Researcher: The target is a bacterial 3-methyladenine DNA glycosylase: MKSYQWMYQHVVERVGIERLESRYELVRSEQELSELTDSFILSNLSRRVFRAGIKHSVVDAKWPEFEKAFFDFAPHKVALMSDDQLEGLMQNEKIIRHWGKIKSTRLNAFMVTEYIEKHGSFAKYISQWPVADITGLWAELKKQGSHLGGNSGACFLRLIGKDTFILTDEVVAGLKAQGIVEKRPTSKKDLATAQRVFNQWHAESGEPLSHISRLLAYTVGWE

The starting design is a 64-residue minibinder: MKTPEEAAKEAAEFRKQPGVTLDDYYALEAKLAEEMDDDEDDEFFDLLDRLVGLFGDDDDWEFN

How does it sit on the target?

Modeller: It uses its second and third helices. On helix 2, binder Leu22, Tyr25 and Tyr26 gather around target Ile54, while Asp23 and Glu29 form salt bridges with target Arg97 and Lys101. On helix 3, binder Asp39 and Asp42 pair with target Lys142, Asp49 with target Arg48, and Arg50 with target Asp169. Binder Phe45 lies against target Ala52 and Lys101. These structures and all the outcomes are computed, with no experiment behind them.

Researcher: What does Phe55Glu do? That binder loop phenylalanine has no lasting contact with the target.

Modeller: The variant is predicted to bind better and becomes the working design. Glu55 rests against target Thr168 and hydrogen-bonds to the backbone of Asp169. Binder Leu22 also reaches target Val58, and binder Glu62 pairs with target Lys55. The backbone bond probably anchors the loop enough to outweigh the nearby negative charges of target Asp169 and Glu170.

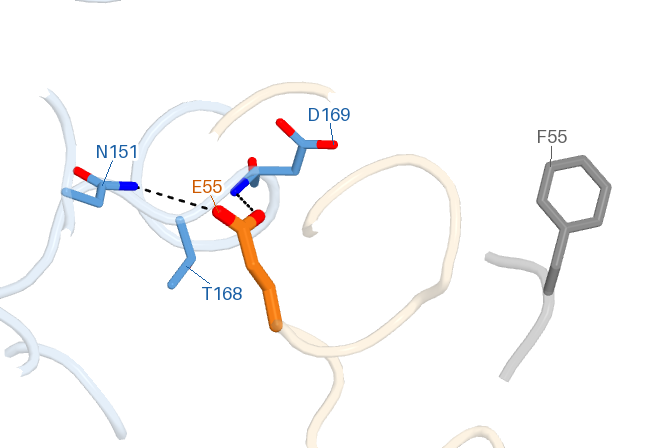
Phe55Glu, with the old side chain in gray overlaid on the new pose, the new one in orange, and target Asn151, Thr168 and Asp169 in blue. The close-ups each come from a single predicted structure, whose polar contacts are dashed; the text follows the consensus of the predictions, so the two can differ.

Researcher: And Asp41Trp, in helix 3, where the aspartate hydrogen-bonds to target His147?

Modeller: Predicted affinity increases greatly, and the swap is carried forward. The tryptophan lies against target His98, Gly100, Lys101 and His147. Its broad ring likely buries a surface that aspartate is too small to cover, more than making up for a few contacts lost along binder helix 2.

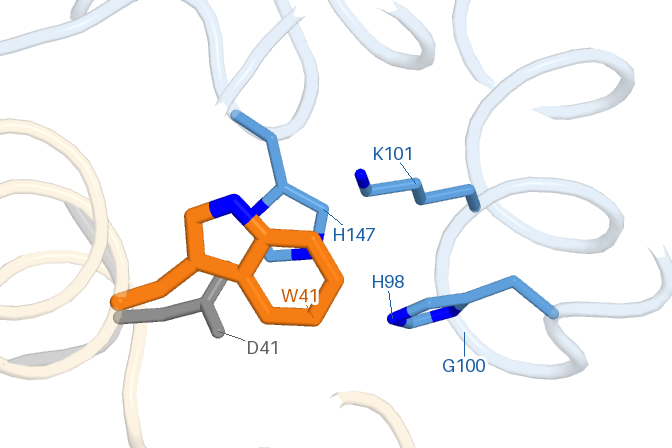
Asp41Trp with target His98, Gly100, Lys101 and His147.

Researcher: Binder Ala30, in helix 2, touches target His98. How does Ala30Leu fare?

Modeller: It is disfavored by the calculation, so alanine stays. Leucine keeps the His98 contact and adds target Trp99, while binder Tyr25 regains target Ile54. Those gains don't explain the result, though the larger side chain may fit awkwardly here.

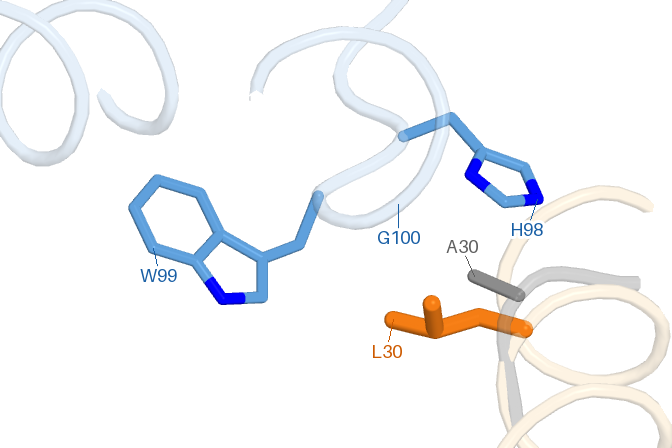
Ala30Leu beside target His98, Trp99 and Gly100.

Researcher: What about Asp42Glu? This helix 3 aspartate pairs with target Lys142 and hydrogen-bonds to the backbone of Gly149.

Modeller: It scores below the working design and is dropped. Glutamate keeps the salt bridge, but its backbone bond moves to target Gly150. With the charge unchanged, the likely issue is length: the shorter acid seems to fit this glycine-rich loop better.

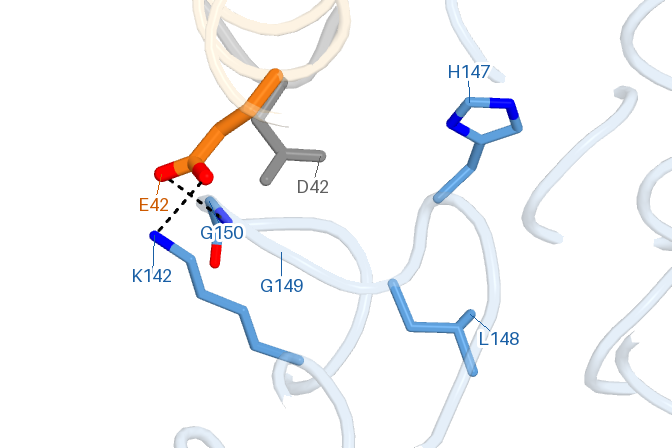
Asp42Glu with target Lys142 and the stretch from His147 to Gly150.

Researcher: In helix 1, binder Arg15 only grazes target Gly53. What happens with Arg15Asp?

Modeller: Predicted affinity is about the same, and arginine stays. The aspartate has no persistent target contact, which suggests the position is too peripheral for its charge to matter. Binder Glu29 loses its hydrogen bond to target His98 at no evident cost.

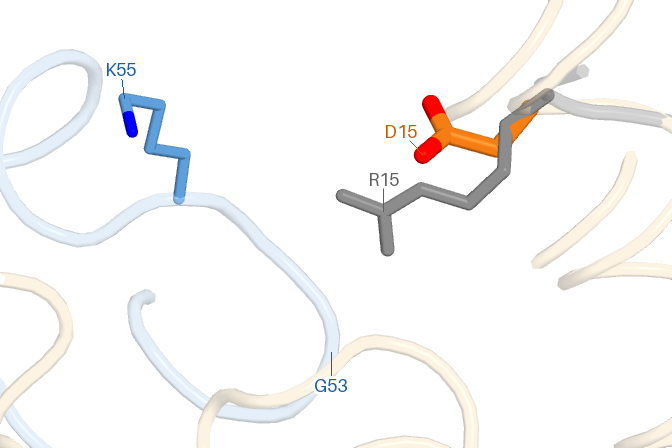
Arg15Asp with target Gly53 and Lys55.

Researcher: And Asp49Thr, in helix 3? The aspartate pairs with target Arg48 and bonds to the backbone of Gly53.

Modeller: That variant is predicted to bind far worse, so Asp49 remains. Threonine preserves the backbone bond but cannot form the salt bridge, probably the main loss. Contacts also disappear between binder Leu54 and target Gly53, and between binder Glu29 and target His98.

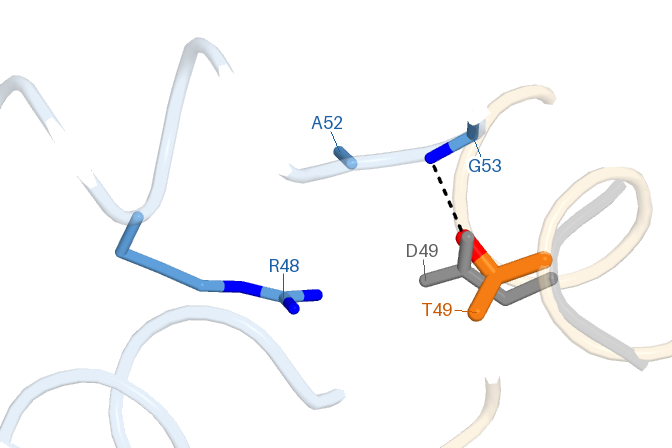
Asp49Thr beside target Arg48, Ala52 and Gly53.

Researcher: Back in the loop, binder Glu55 touches target Thr168 and bonds to the Asp169 backbone, close to negative charges. What does Glu55Thr do?

Modeller: Predicted affinity decreases, and glutamate is retained. Threonine still touches target Thr168 and removes the like-charge pairing, but it misses the backbone bond. That bond appears to be worth more than any relief from repulsion.

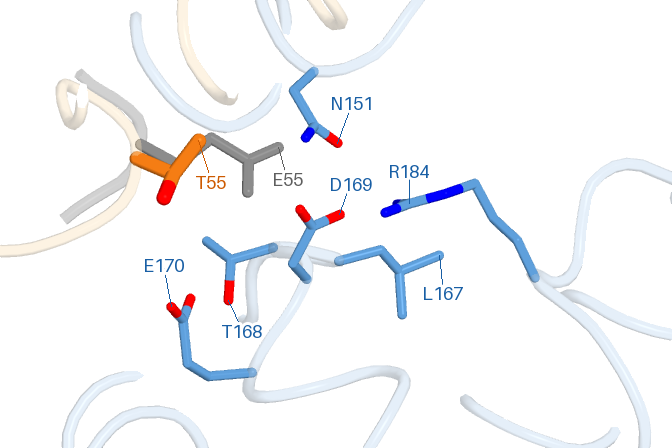
Glu55Thr with target Thr168, Asp169, Glu170 and their neighbors.

Researcher: How about Asp23Gln, where the helix 2 aspartate forms a salt bridge with target Arg97?

Modeller: It scores level with the working design and isn't adopted. Glutamine hydrogen-bonds to the same arginine, so a neutral polar partner seems sufficient.

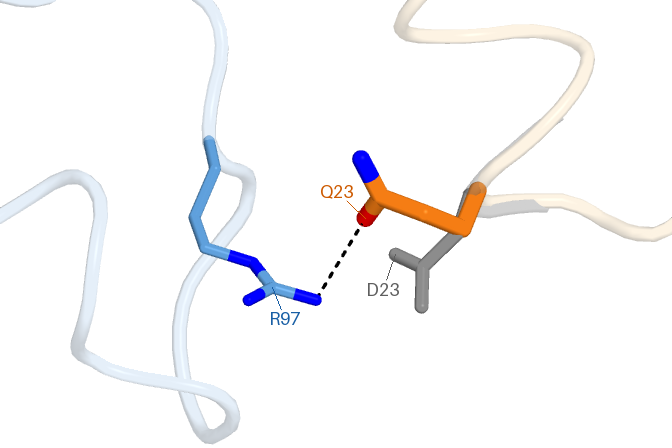
Asp23Gln beside target Arg97.

Researcher: Binder Tyr26, also in helix 2, now leans on target Ile54 and Ile96. What comes of Tyr26Val?

Modeller: The swap is predicted to stabilize the complex and joins the working design. Valine sits against target Ile96 and His98. Binder Tyr25 settles onto target Gly53, and binder Asp42 adds a bond to the target's Gly150 backbone. A compact hydrophobic side chain may let both helices seat more closely.

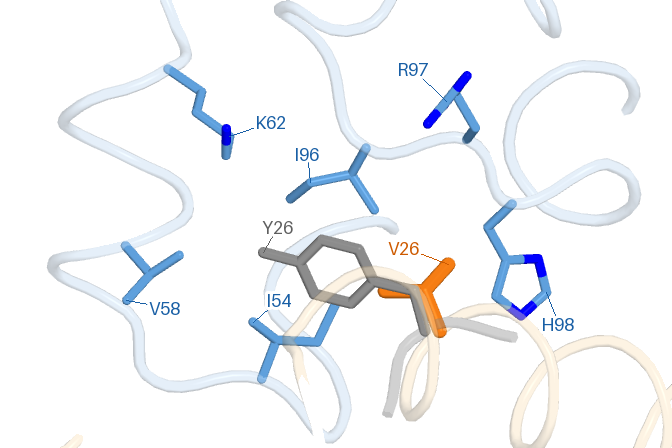
Tyr26Val among target Ile54, Val58, Lys62, Ile96, Arg97 and His98.

Researcher: What about Asp59Glu? This loop aspartate has no regular partner on the target.

Modeller: The calculation has no real preference, so aspartate stays. Glutamate reaches target His56, bonding to its side chain and to the backbone there and at Ser57. The cost of ordering a flexible loop may cancel those gains.

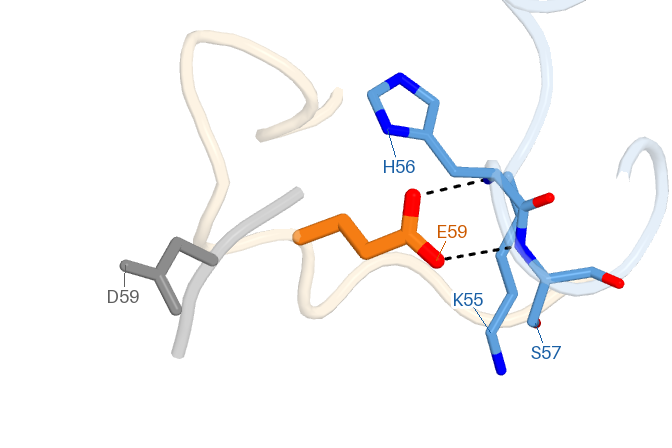
Asp59Glu with target Lys55, His56 and Ser57, the old binder overlaid on the new pose.

Researcher: And Ala33Ser, at a helix 2 position with no sustained target contact?

Modeller: It is predicted to bind about equally well and is set aside. Serine hydrogen-bonds to target His98 while binder Glu29 stops doing so, which looks like an even trade.

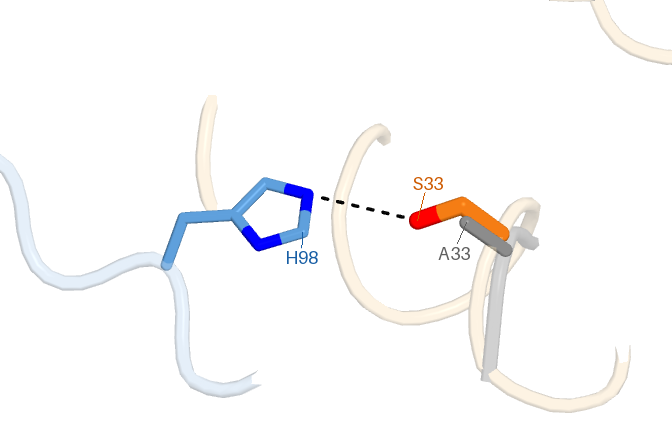
Ala33Ser beside target His98.

Researcher: Binder Tyr25, in helix 2, lies against target Gly53 and bonds to its backbone. How does Tyr25Val compare?

Modeller: Predicted affinity holds steady, and tyrosine is kept. Valine makes no lasting contact, and binder Glu29 loses both its bond to target His98 and its salt bridge to Lys101. Binder Arg15 takes over the bond to target Gly53, which may partly compensate.

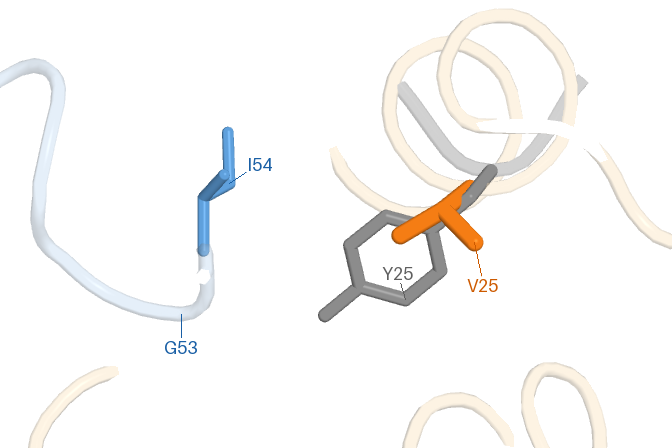
Tyr25Val with target Gly53 and Ile54.

Researcher: In the loop, binder Asp57 pairs with target Arg158 but sits near target Glu25. What does Asp57Leu do?

Modeller: It scores about the same as the working design, which stands. Leucine rests against target Glu170 and Arg214 instead. Giving up an attraction and a repulsion together plausibly leaves little net change.

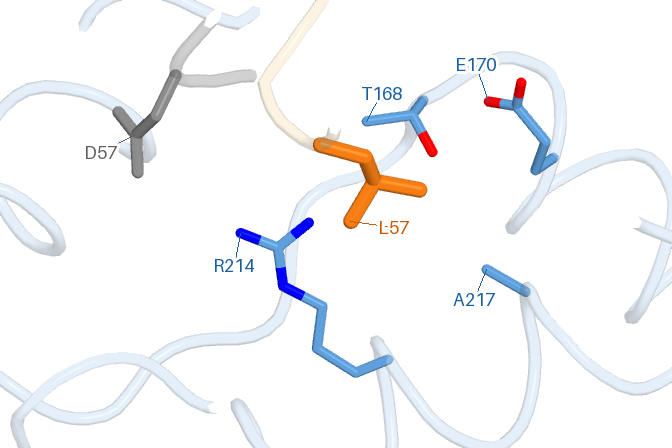
Asp57Leu with target Thr168, Glu170, Arg214 and Ala217, the old binder overlaid on the new pose.

Researcher: And Asp57Gln, replacing that same partner of target Arg158 with an amide?

Modeller: It is neither favored nor disfavored by the calculation, so Asp57 remains. Glutamine only brushes target Trp222, suggesting that the interface depends little on this position.

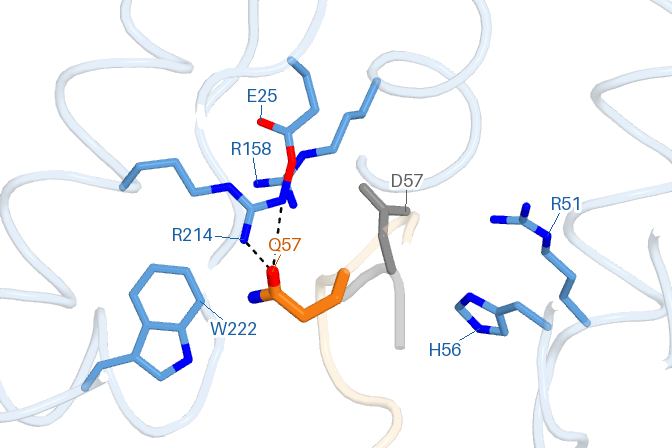
Asp57Gln with target residues including Glu25, Arg158 and Trp222.

Researcher: What happens with Asp59Ile, making the unengaged loop aspartate hydrophobic?

Modeller: The predicted stability of the complex is essentially unchanged, and the swap is left out. Isoleucine finds no steady partner either, so it probably buries little surface.

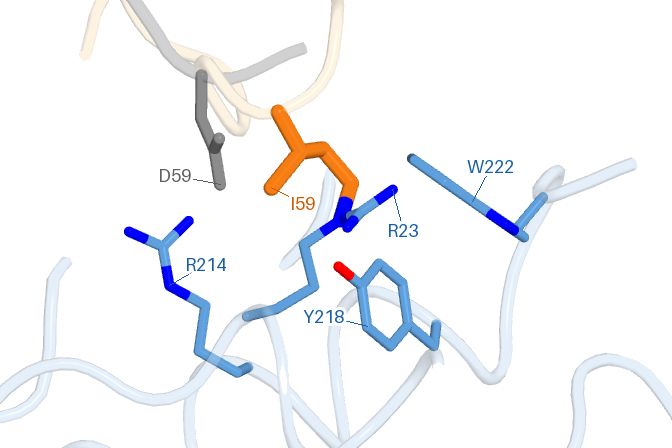
Asp59Ile with target Arg23, Arg214, Tyr218 and Trp222.

Researcher: How about Asp23Glu, lengthening the helix 2 acid that pairs with target Arg97?

Modeller: The variant scores on a par with the working design, which keeps aspartate. Glutamate forms the same salt bridge. The long, flexible arginine can presumably adjust to either acid, as it does to glutamine.

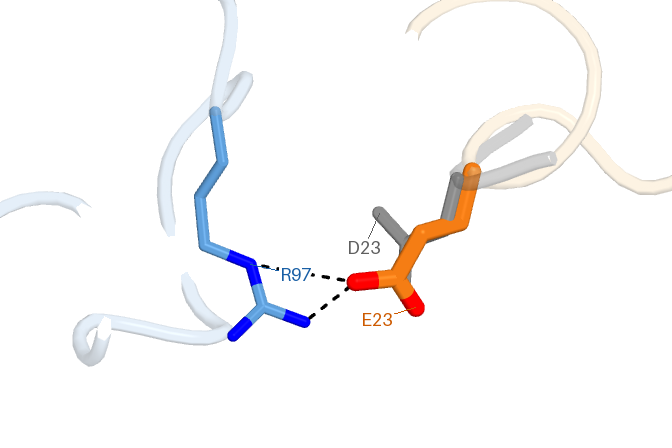
Asp23Glu beside target Arg97.

Researcher: And Asp59Ala, trimming the loop aspartate that lacks a target partner?

Modeller: Predicted affinity is much the same, and the swap isn't taken up. Alanine also stays free of the target. As with isoleucine, the bonds from binder Glu29 to target His98 and from binder Asp42 to target Gly150 lapse without apparent penalty.

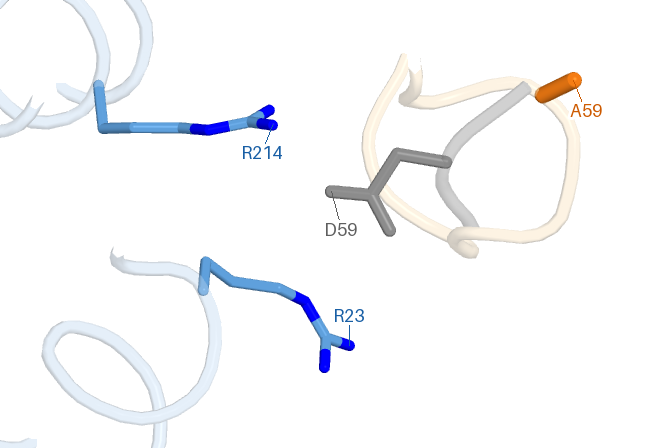
Asp59Ala with target Arg23 and Arg214.

Researcher: What does Glu55Asp do, shortening the loop acid that touches target Thr168 and bonds to the Asp169 backbone?

Modeller: It is predicted to bind about as well, and glutamate stays. Aspartate preserves both contacts. Since phenylalanine and threonine each score below glutamate, what seems to count is a carboxylate that reaches that backbone.

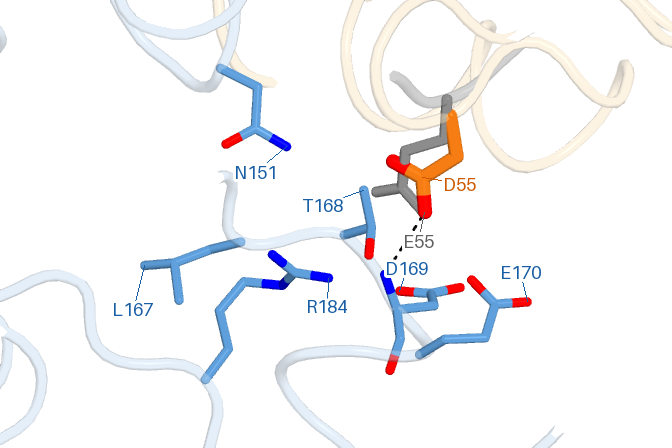
Glu55Asp with target Thr168, Asp169, Glu170 and their neighbors.

Researcher: Which design comes out best overall?

Modeller: The one carrying Asp41Trp/Tyr26Val/Phe55Glu. Its interface is modelled with confidence, and it is predicted to bind far better than the starting design.

Its sequence is: MKTPEEAAKEAAEFRKQPGVTLDDYVALEAKLAEEMDDDEWDEFFDLLDRLVGLEGDDDDWEFN

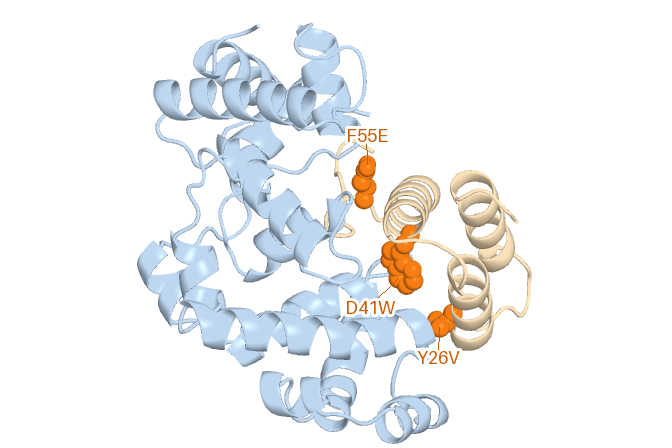
The whole final complex, with the target in pale blue, the binder in pale orange, and the changed side chains Val26, Trp41 and Glu55 as orange spheres.

Researcher: So what does this target want from a binder?

Modeller: The predictions favor well-placed acids along helix 3 that meet both a positive side chain and exposed backbone. Binder Asp49, at target Arg48 and Gly53, is the clearest case. At position 42, facing target Lys142 and Gly149, the shorter aspartate is preferred. In the binder's loop, position 55 can take either acid for its bond to the backbone of target Asp169.

Around target His98, they favor matching size to the position: a large aromatic tryptophan at binder position 41, a compact valine at 26 and a small alanine at 30. Binder Phe45, Asp46 and Arg50 also lie in the interface, but no variant tests them. Positions 15, 23, 25, 33, 57 and 59 tolerate the swaps tried, with no predicted gain.

The changes to avoid, by these predictions, are removing the acid at 49 or 55, lengthening it at 42, and adding bulk at 30. An extra contact alone is no assurance of better predicted binding.